Client: The target is ribosomal silencing factor RsfS.

Target sequence: MAGVSGDTELIKNMIVSIIDQNKGHDIVTFDVQNKTIIAKYMIIASGDSSRHVKALAEHVIKSLKPHDKADVEGMDEGNWVIVNFQGIMVHIFRPEVREYYKIEELWN

Starting minibinder: MSKEDYIYFSRKLKDGSTVTVGFDENGEVVEIYDERIGYASSLKEMLELIEEDENLTEFEKIEKKYLLFVAVFRLHGRLPRELRRKKKKNQ

A model of the two together, with the target as the first chain:
């Protein structure tokens, strides 16, 4: 069980790297294990367009496929895509949606 | 303008409650009803009601606010396209 926590942090770091390599921007991460039950880690990033947001989400999902199935919401429109994987919650936004909702303020 | 002109959608949240959101002609939130929390006339007011709720734990308050943000965004996406575009500017 302790090794699972270490593996989760490594997977979180891999996801951040993938988003960065594919030109996702304004990438922030939060350790939320002591703040909520909905996730262990929160990754928040922006893409330049709906097409770019979807592409970022697809890269993340592809990297997770060898491990297990991820839950995905919002892929059809590509304005706010949420990918859930083993306690890691990834939010990929269009910038205007991110600014309107400011969800990262919940974790400060 | 009357409530007859508002567009209403509902969504069941992962915490088991149902939220109903009313949007005006500009696509702005003008009513929110959550079965657990009650009635508010804006998202800001609903967030304040959640924060002040004496029966929610700190963890539950954060979760509820998050669920409502996602719900409002997804329900807004069900509006007719012309209302979603008007939210940008001028009308």
């Amino acid at each position: 069980m302790a090794g699972v926590s270490g593996d989760t942090e490594l997977i979180k770091n891999m996801i951040v790297s993938i988003i960065d390599q594919n030109k996702g921007h304004d990438i922030v991460t939060f350790d939320v294990q002591n703040k909520t039950i909905i996730a262990k880690y929160m990754i928040i990033a922006s893409g330049d367009s709906s097409r770019h947001v979807k592409a970022l989400a697809e890269h993340v999902i592809k990297s997770l496929k060898p491990h297990d199935k991820a839950d995905v919401e919002g892929m059809d429109e590509g304005n706010w895509v949420i990918v859930n994987f083993q306690g890691i919650m990834v939010h990929i936004f269009r910038p205007e949606v991110r600014e309107y909702y400011k969800i990262e303020e919940l974790w400060n | 303008m009357s409530k007859e002109d508002y567009i209403y959608f509902s969504r069941k949240l992962k915490d088991g409650s149902t939220v109903t959101v009313g949007f005006d002609e500009n696509g702005e939130v003008v009513e929110i009803y959550d079965e657990r929390i009650g009635y508010a006339s804006s998202l800001k007011e609903m967030l304040e009601l959640i924060e002040e709720d004496e029966n929610l734990t700190e963890f539950e308050k954060i979760e509820k606010k998050y669920l409502l943000f996602v719900a409002v965004f997804r329900l807004h996406g069900r509006l007719p396209r012309e209302l979603r575009r008007k939210k940008k500017k001028n009308q």

Consultant: Every structure and binding outcome here comes from computational prediction, not measurement.

Client: What does F73M do to the binder?

Consultant: Computed binding goes down sharply. F73, in the binder's second helix, rests against target N79, W80, V97 and Y101. With methionine, no reliable binding arrangement emerges, so this design seems to need the ring. F73 stays.

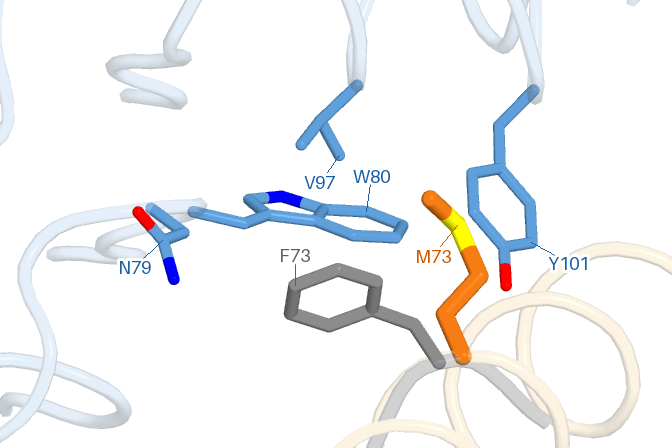
F73M overlaid on the starting pose, with the old side chain gray, the new one orange, and target N79, W80, V97 and Y101 blue. Each close-up shows one of several predicted models, with close polar atoms joined by dashes; only those that persist from model to model count as bonds in the text.

Client: And F59W, earlier in that helix?

Consultant: It is predicted to improve binding and becomes the current lead. The larger ring keeps target K35 and trades N34 and T36 for W107, while binder E63 gains a hydrogen bond to target T36. Either gain could contribute.

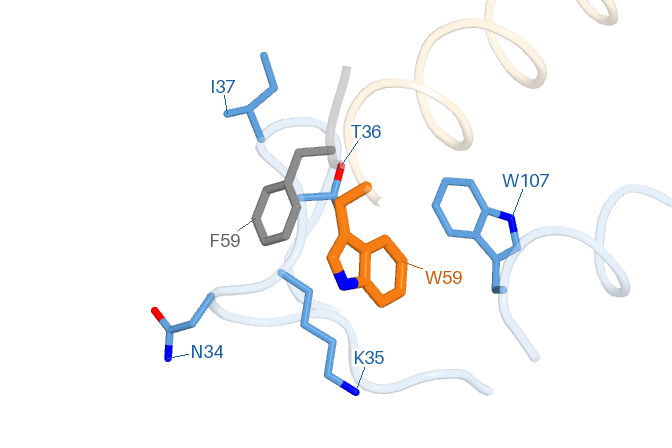
F59W beside target N34, K35, T36, I37 and W107.

Client: What about E63R, one turn along?

Consultant: It is predicted to be very harmful, so E63 stays. Glutamate touches target I38 and hydrogen-bonds to T36 and the I37 backbone. Arginine, longer and oppositely charged, probably cannot substitute, and the complex has no dependable placement.

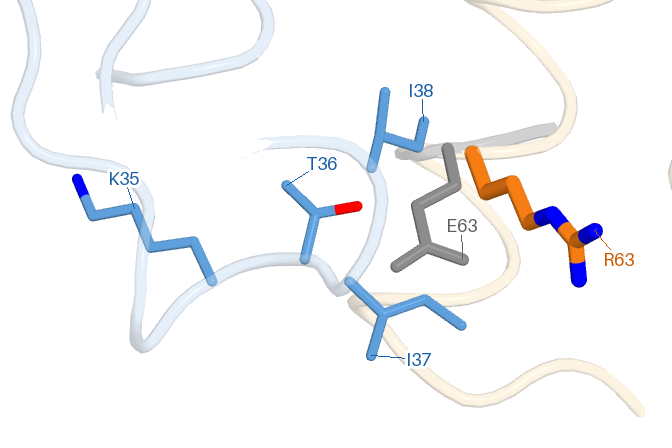
E63R with target K35, T36, I37 and I38.

Client: How does F69K fare on the same helix?

Consultant: Computed binding goes up, and the edit is kept. Lysine retains the ring's contacts with target Y101 and L106, adds I103, and hydrogen-bonds to the Y101 backbone. Its carbon stem apparently supplies packing while its tip finds a polar partner.

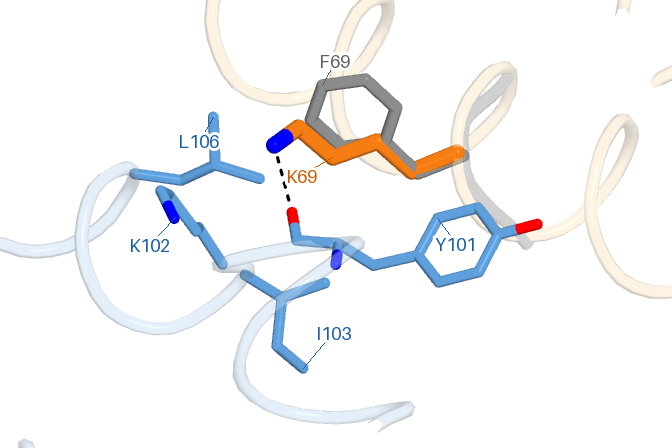
F69K among target Y101, K102, I103 and L106.

Client: And G77R, toward the helix's end?

Consultant: This step is predicted to be helpful, so the current lead carries F59W+F69K+G77R. Glycine only grazes target E77, whereas arginine forms a salt bridge with target D76. The binder also shifts, bringing its L43 against target Y100, so the bridge may not act alone.

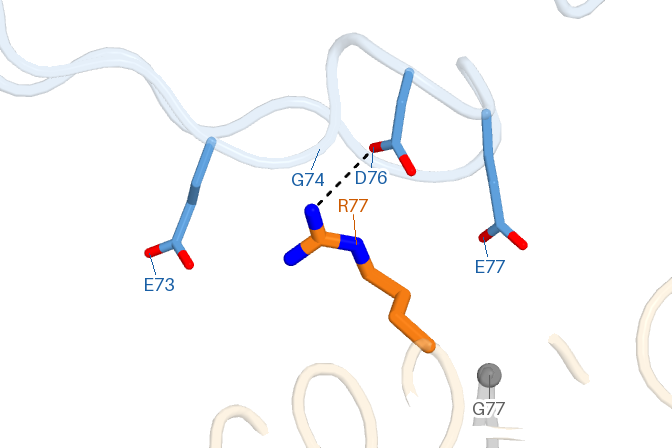
G77R near target E73, G74, D76 and E77.

Client: What happens with L43V, in the first helix?

Consultant: It is predicted to impair binding and is dropped. Leucine lies against target Y100 and Y101; valine, presumably too short, makes no lasting contact.

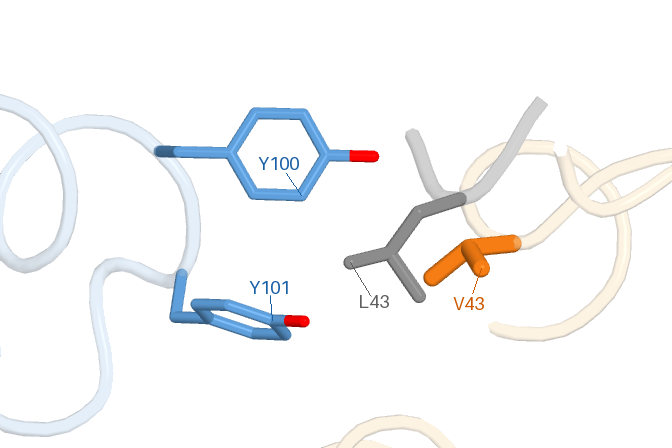
L43V with target Y100 and Y101.

Client: How about E63A+K69Y+V72I, all in the second helix?

Consultant: Computed binding goes far down, and none is kept. Alanine loses the hydrogen bond to target T36, tyrosine loses those to the target's Y101 and K102 backbone, and isoleucine loses valine's contact with Y101. The blame cannot be assigned to one edit.

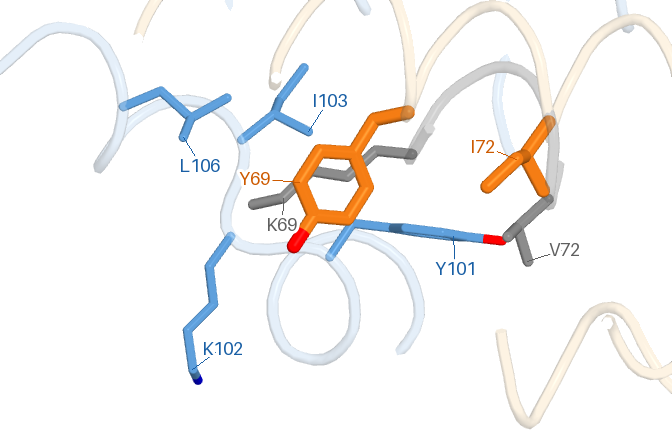
K69Y+V72I beside target Y101, K102, I103 and L106.

Client: What does F73M do in the current lead?

Consultant: It is predicted to be harmful, so phenylalanine remains. Methionine still meets target W80 and Y101 but loses I82, and binder R77 loses its bridge to target D76. The ring may help hold this orientation.

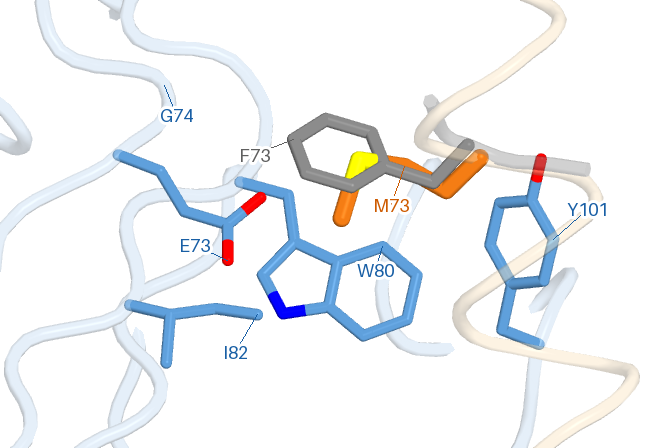
F73M with target E73, G74, W80, I82 and Y101.

Client: And Y66L, midway along the second helix?

Consultant: Computed binding is about unchanged, and the current lead stands. Leucine keeps target M89, H91 and L106 but gives up I38, M42, I103 and W107. The binder resettles and its R11 gains a salt bridge with target E73, perhaps compensating.

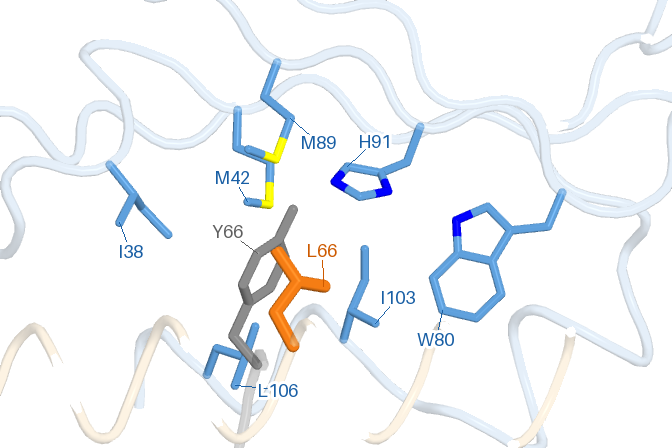
Y66L among target I38, M42, W80, M89, H91, I103 and L106.

Client: What about F73I?

Consultant: It is predicted to impair binding severely and is set aside. Isoleucine keeps target W80 and Y101 but loses I82, and the binder's bridge to target D76 disappears. Methionine has similar losses, so the contacts do not clearly explain the larger drop.

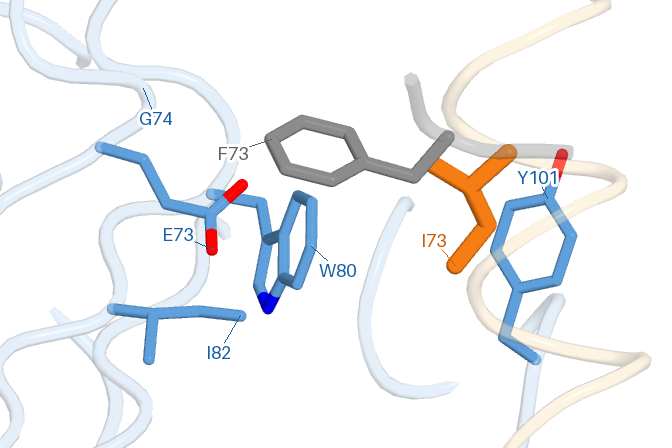
F73I with target E73, G74, W80, I82 and Y101.

Client: And next door, V72A?

Consultant: Computed binding goes down, so valine stays. It touches target Y101, which alanine no longer holds. Isoleucine also loses that contact in the earlier combination, suggesting that fit matters more than bulk.

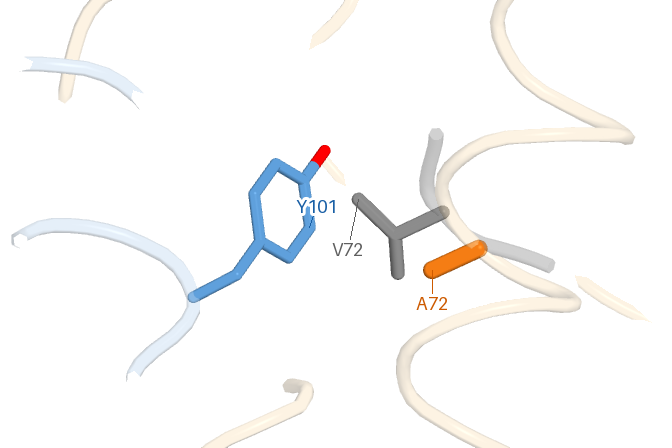
V72A beside target Y101.

Client: How does R74E turn out on that helix?

Consultant: The reversal is predicted to be harmful and is discarded. Arginine's salt bridge with target E73 gives way to neighboring negative charges, which probably repel.

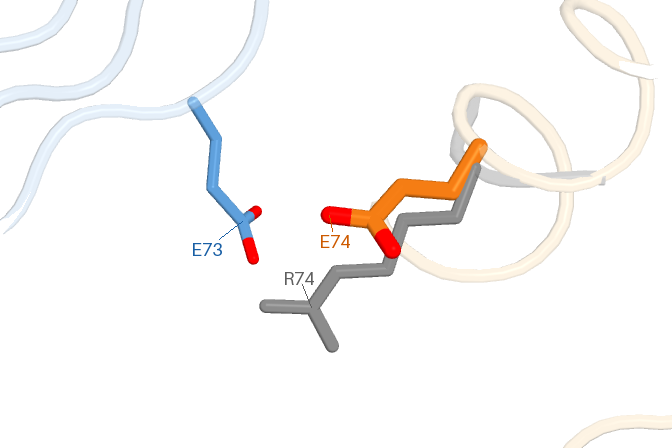
R74E beside target E73.

Client: What about Y66L+F73M+R77D together?

Consultant: Computed binding goes up, making this the current lead. The binder shifts: its L66 reaches target W80, while its M73 lies against target N79, W80, V97 and Y101, with a backbone hydrogen bond to Y101. Binder D77 replaces the bridge to target D76 with a hydrogen bond to N79, despite the like charge of target E77 nearby. In a loop, binder E28 gains a hydrogen bond to target Y100. Alone, Y66L is neutral and F73M unfavorable, so their effects may depend on the new orientation.

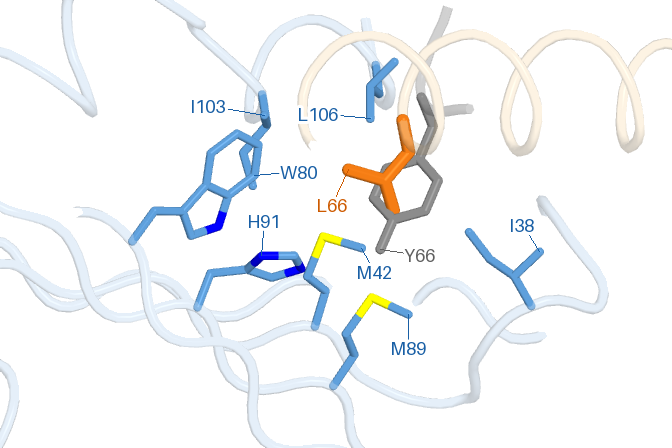
Y66L from the combination, with target I38, M42, W80, M89, H91, I103 and L106.

Client: What does D77G do from there?

Consultant: It is predicted to impair binding greatly, so D77 stays. Glycine has no stable target contact, losing the bond to target N79. Binder E28 also loses its bond to target Y100, and binder R84 its bridge to target E77. Aspartate's interactions apparently outweigh any repulsion.

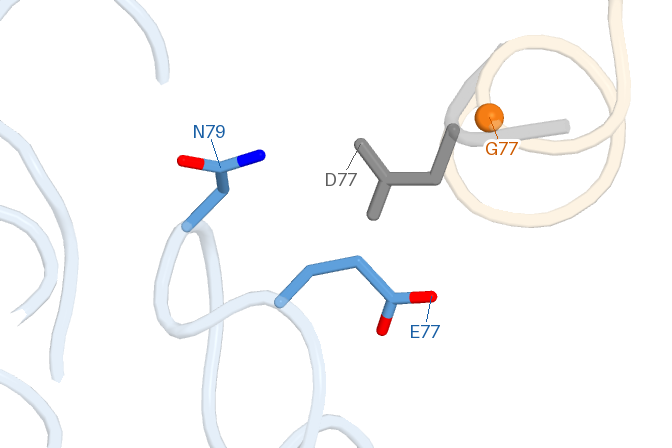
D77G with target E77 and N79.

Client: And K69R?

Consultant: It is predicted to be harmless but no real gain, so lysine remains. Both touch target W80 and Y101 and bond to the Y101 backbone. Arginine adds a salt bridge with target E105, possibly offset by binder L66 leaving target W80 and H91.

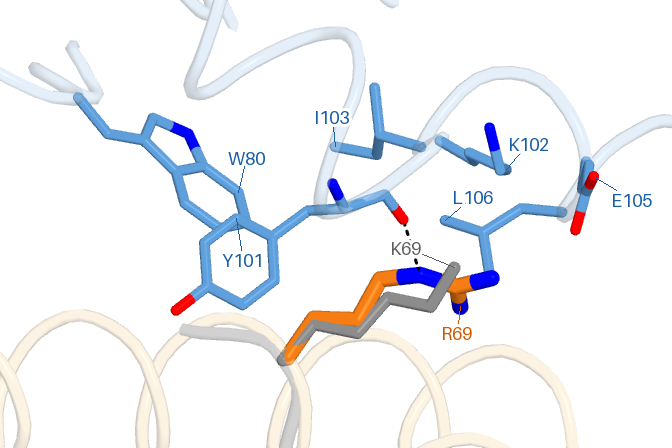
K69R among target W80, Y101, K102, I103, E105 and L106.

Client: How about I62F+E63L+K87N, spanning the second helix and the loop after it?

Consultant: Computed binding goes down steeply, and the step is rejected. Phenylalanine adds target T36, M42 and L106 to W107, leucine keeps target I38, and asparagine removes a positive charge near target R94 while hydrogen-bonding to E96. Binder L66 does lose target W80 and H91, but these contacts explain the drop poorly and single out no edit.

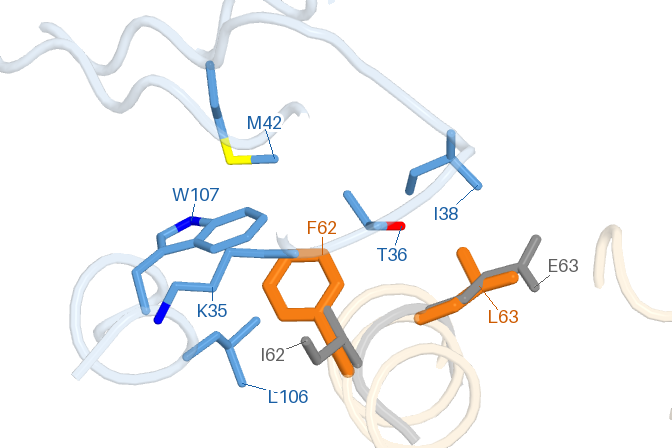
I62F+E63L with target K35, T36, I38, M42, L106 and W107.

Client: And M73F?

Consultant: Restoring the ring is predicted to impair binding, so methionine stays. Both residues have the same target partners, but with phenylalanine, binder L66 loses target W80 and H91, and binder E28 loses target Y100. Flexible methionine may better suit the arrangement with L66 and D77.

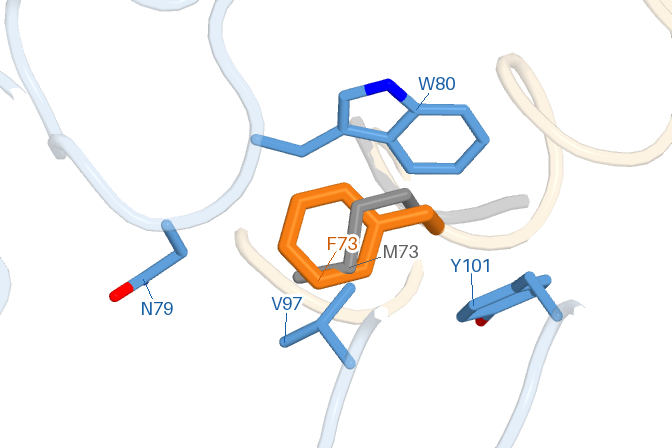
M73F beside target N79, W80, V97 and Y101.

Client: Which design is best overall?

Consultant: The one carrying F59W+Y66L+F69K+F73M+G77D. Its computed binding is far above the start's, and its interface is confidently predicted.

Final sequence: MSKEDYIYFSRKLKDGSTVTVGFDENGEVVEIYDERIGYASSLKEMLELIEEDENLTEWEKIEKKLLLKVAVMRLHDRLPRELRRKKKKNQ

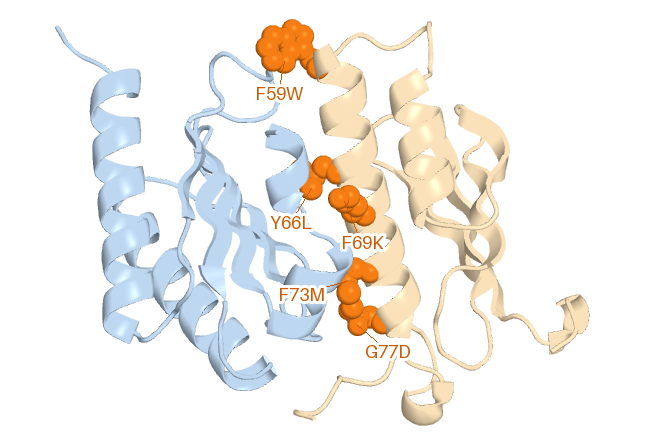
The whole final complex, with the target pale blue, the binder pale orange and side chains differing from the start as orange spheres.

Client: So what does RsfS want from a binder?

Consultant: The predictions favor a helix laying nonpolar side chains across target W80, I82, M89, Y101 and L106. On the binder, that means leucine or tyrosine at 66 and valines at 70 and 72, supported by leucine at 43 and tryptophan at 59. Position 69 suits a long hydrogen-bond donor, lysine or arginine, and 74 a positive charge facing target E73.

Binder positions 66, 73 and 77 are best chosen together: phenylalanine is favored at 73 alongside Y66 and R77, but methionine alongside L66 and D77, the better predicted set. The predictions argue against shortening 43 or 72, reversing the charge at 63 or 74, isoleucine at 73 and glycine at 77, and against assuming that extra contacts make a better design.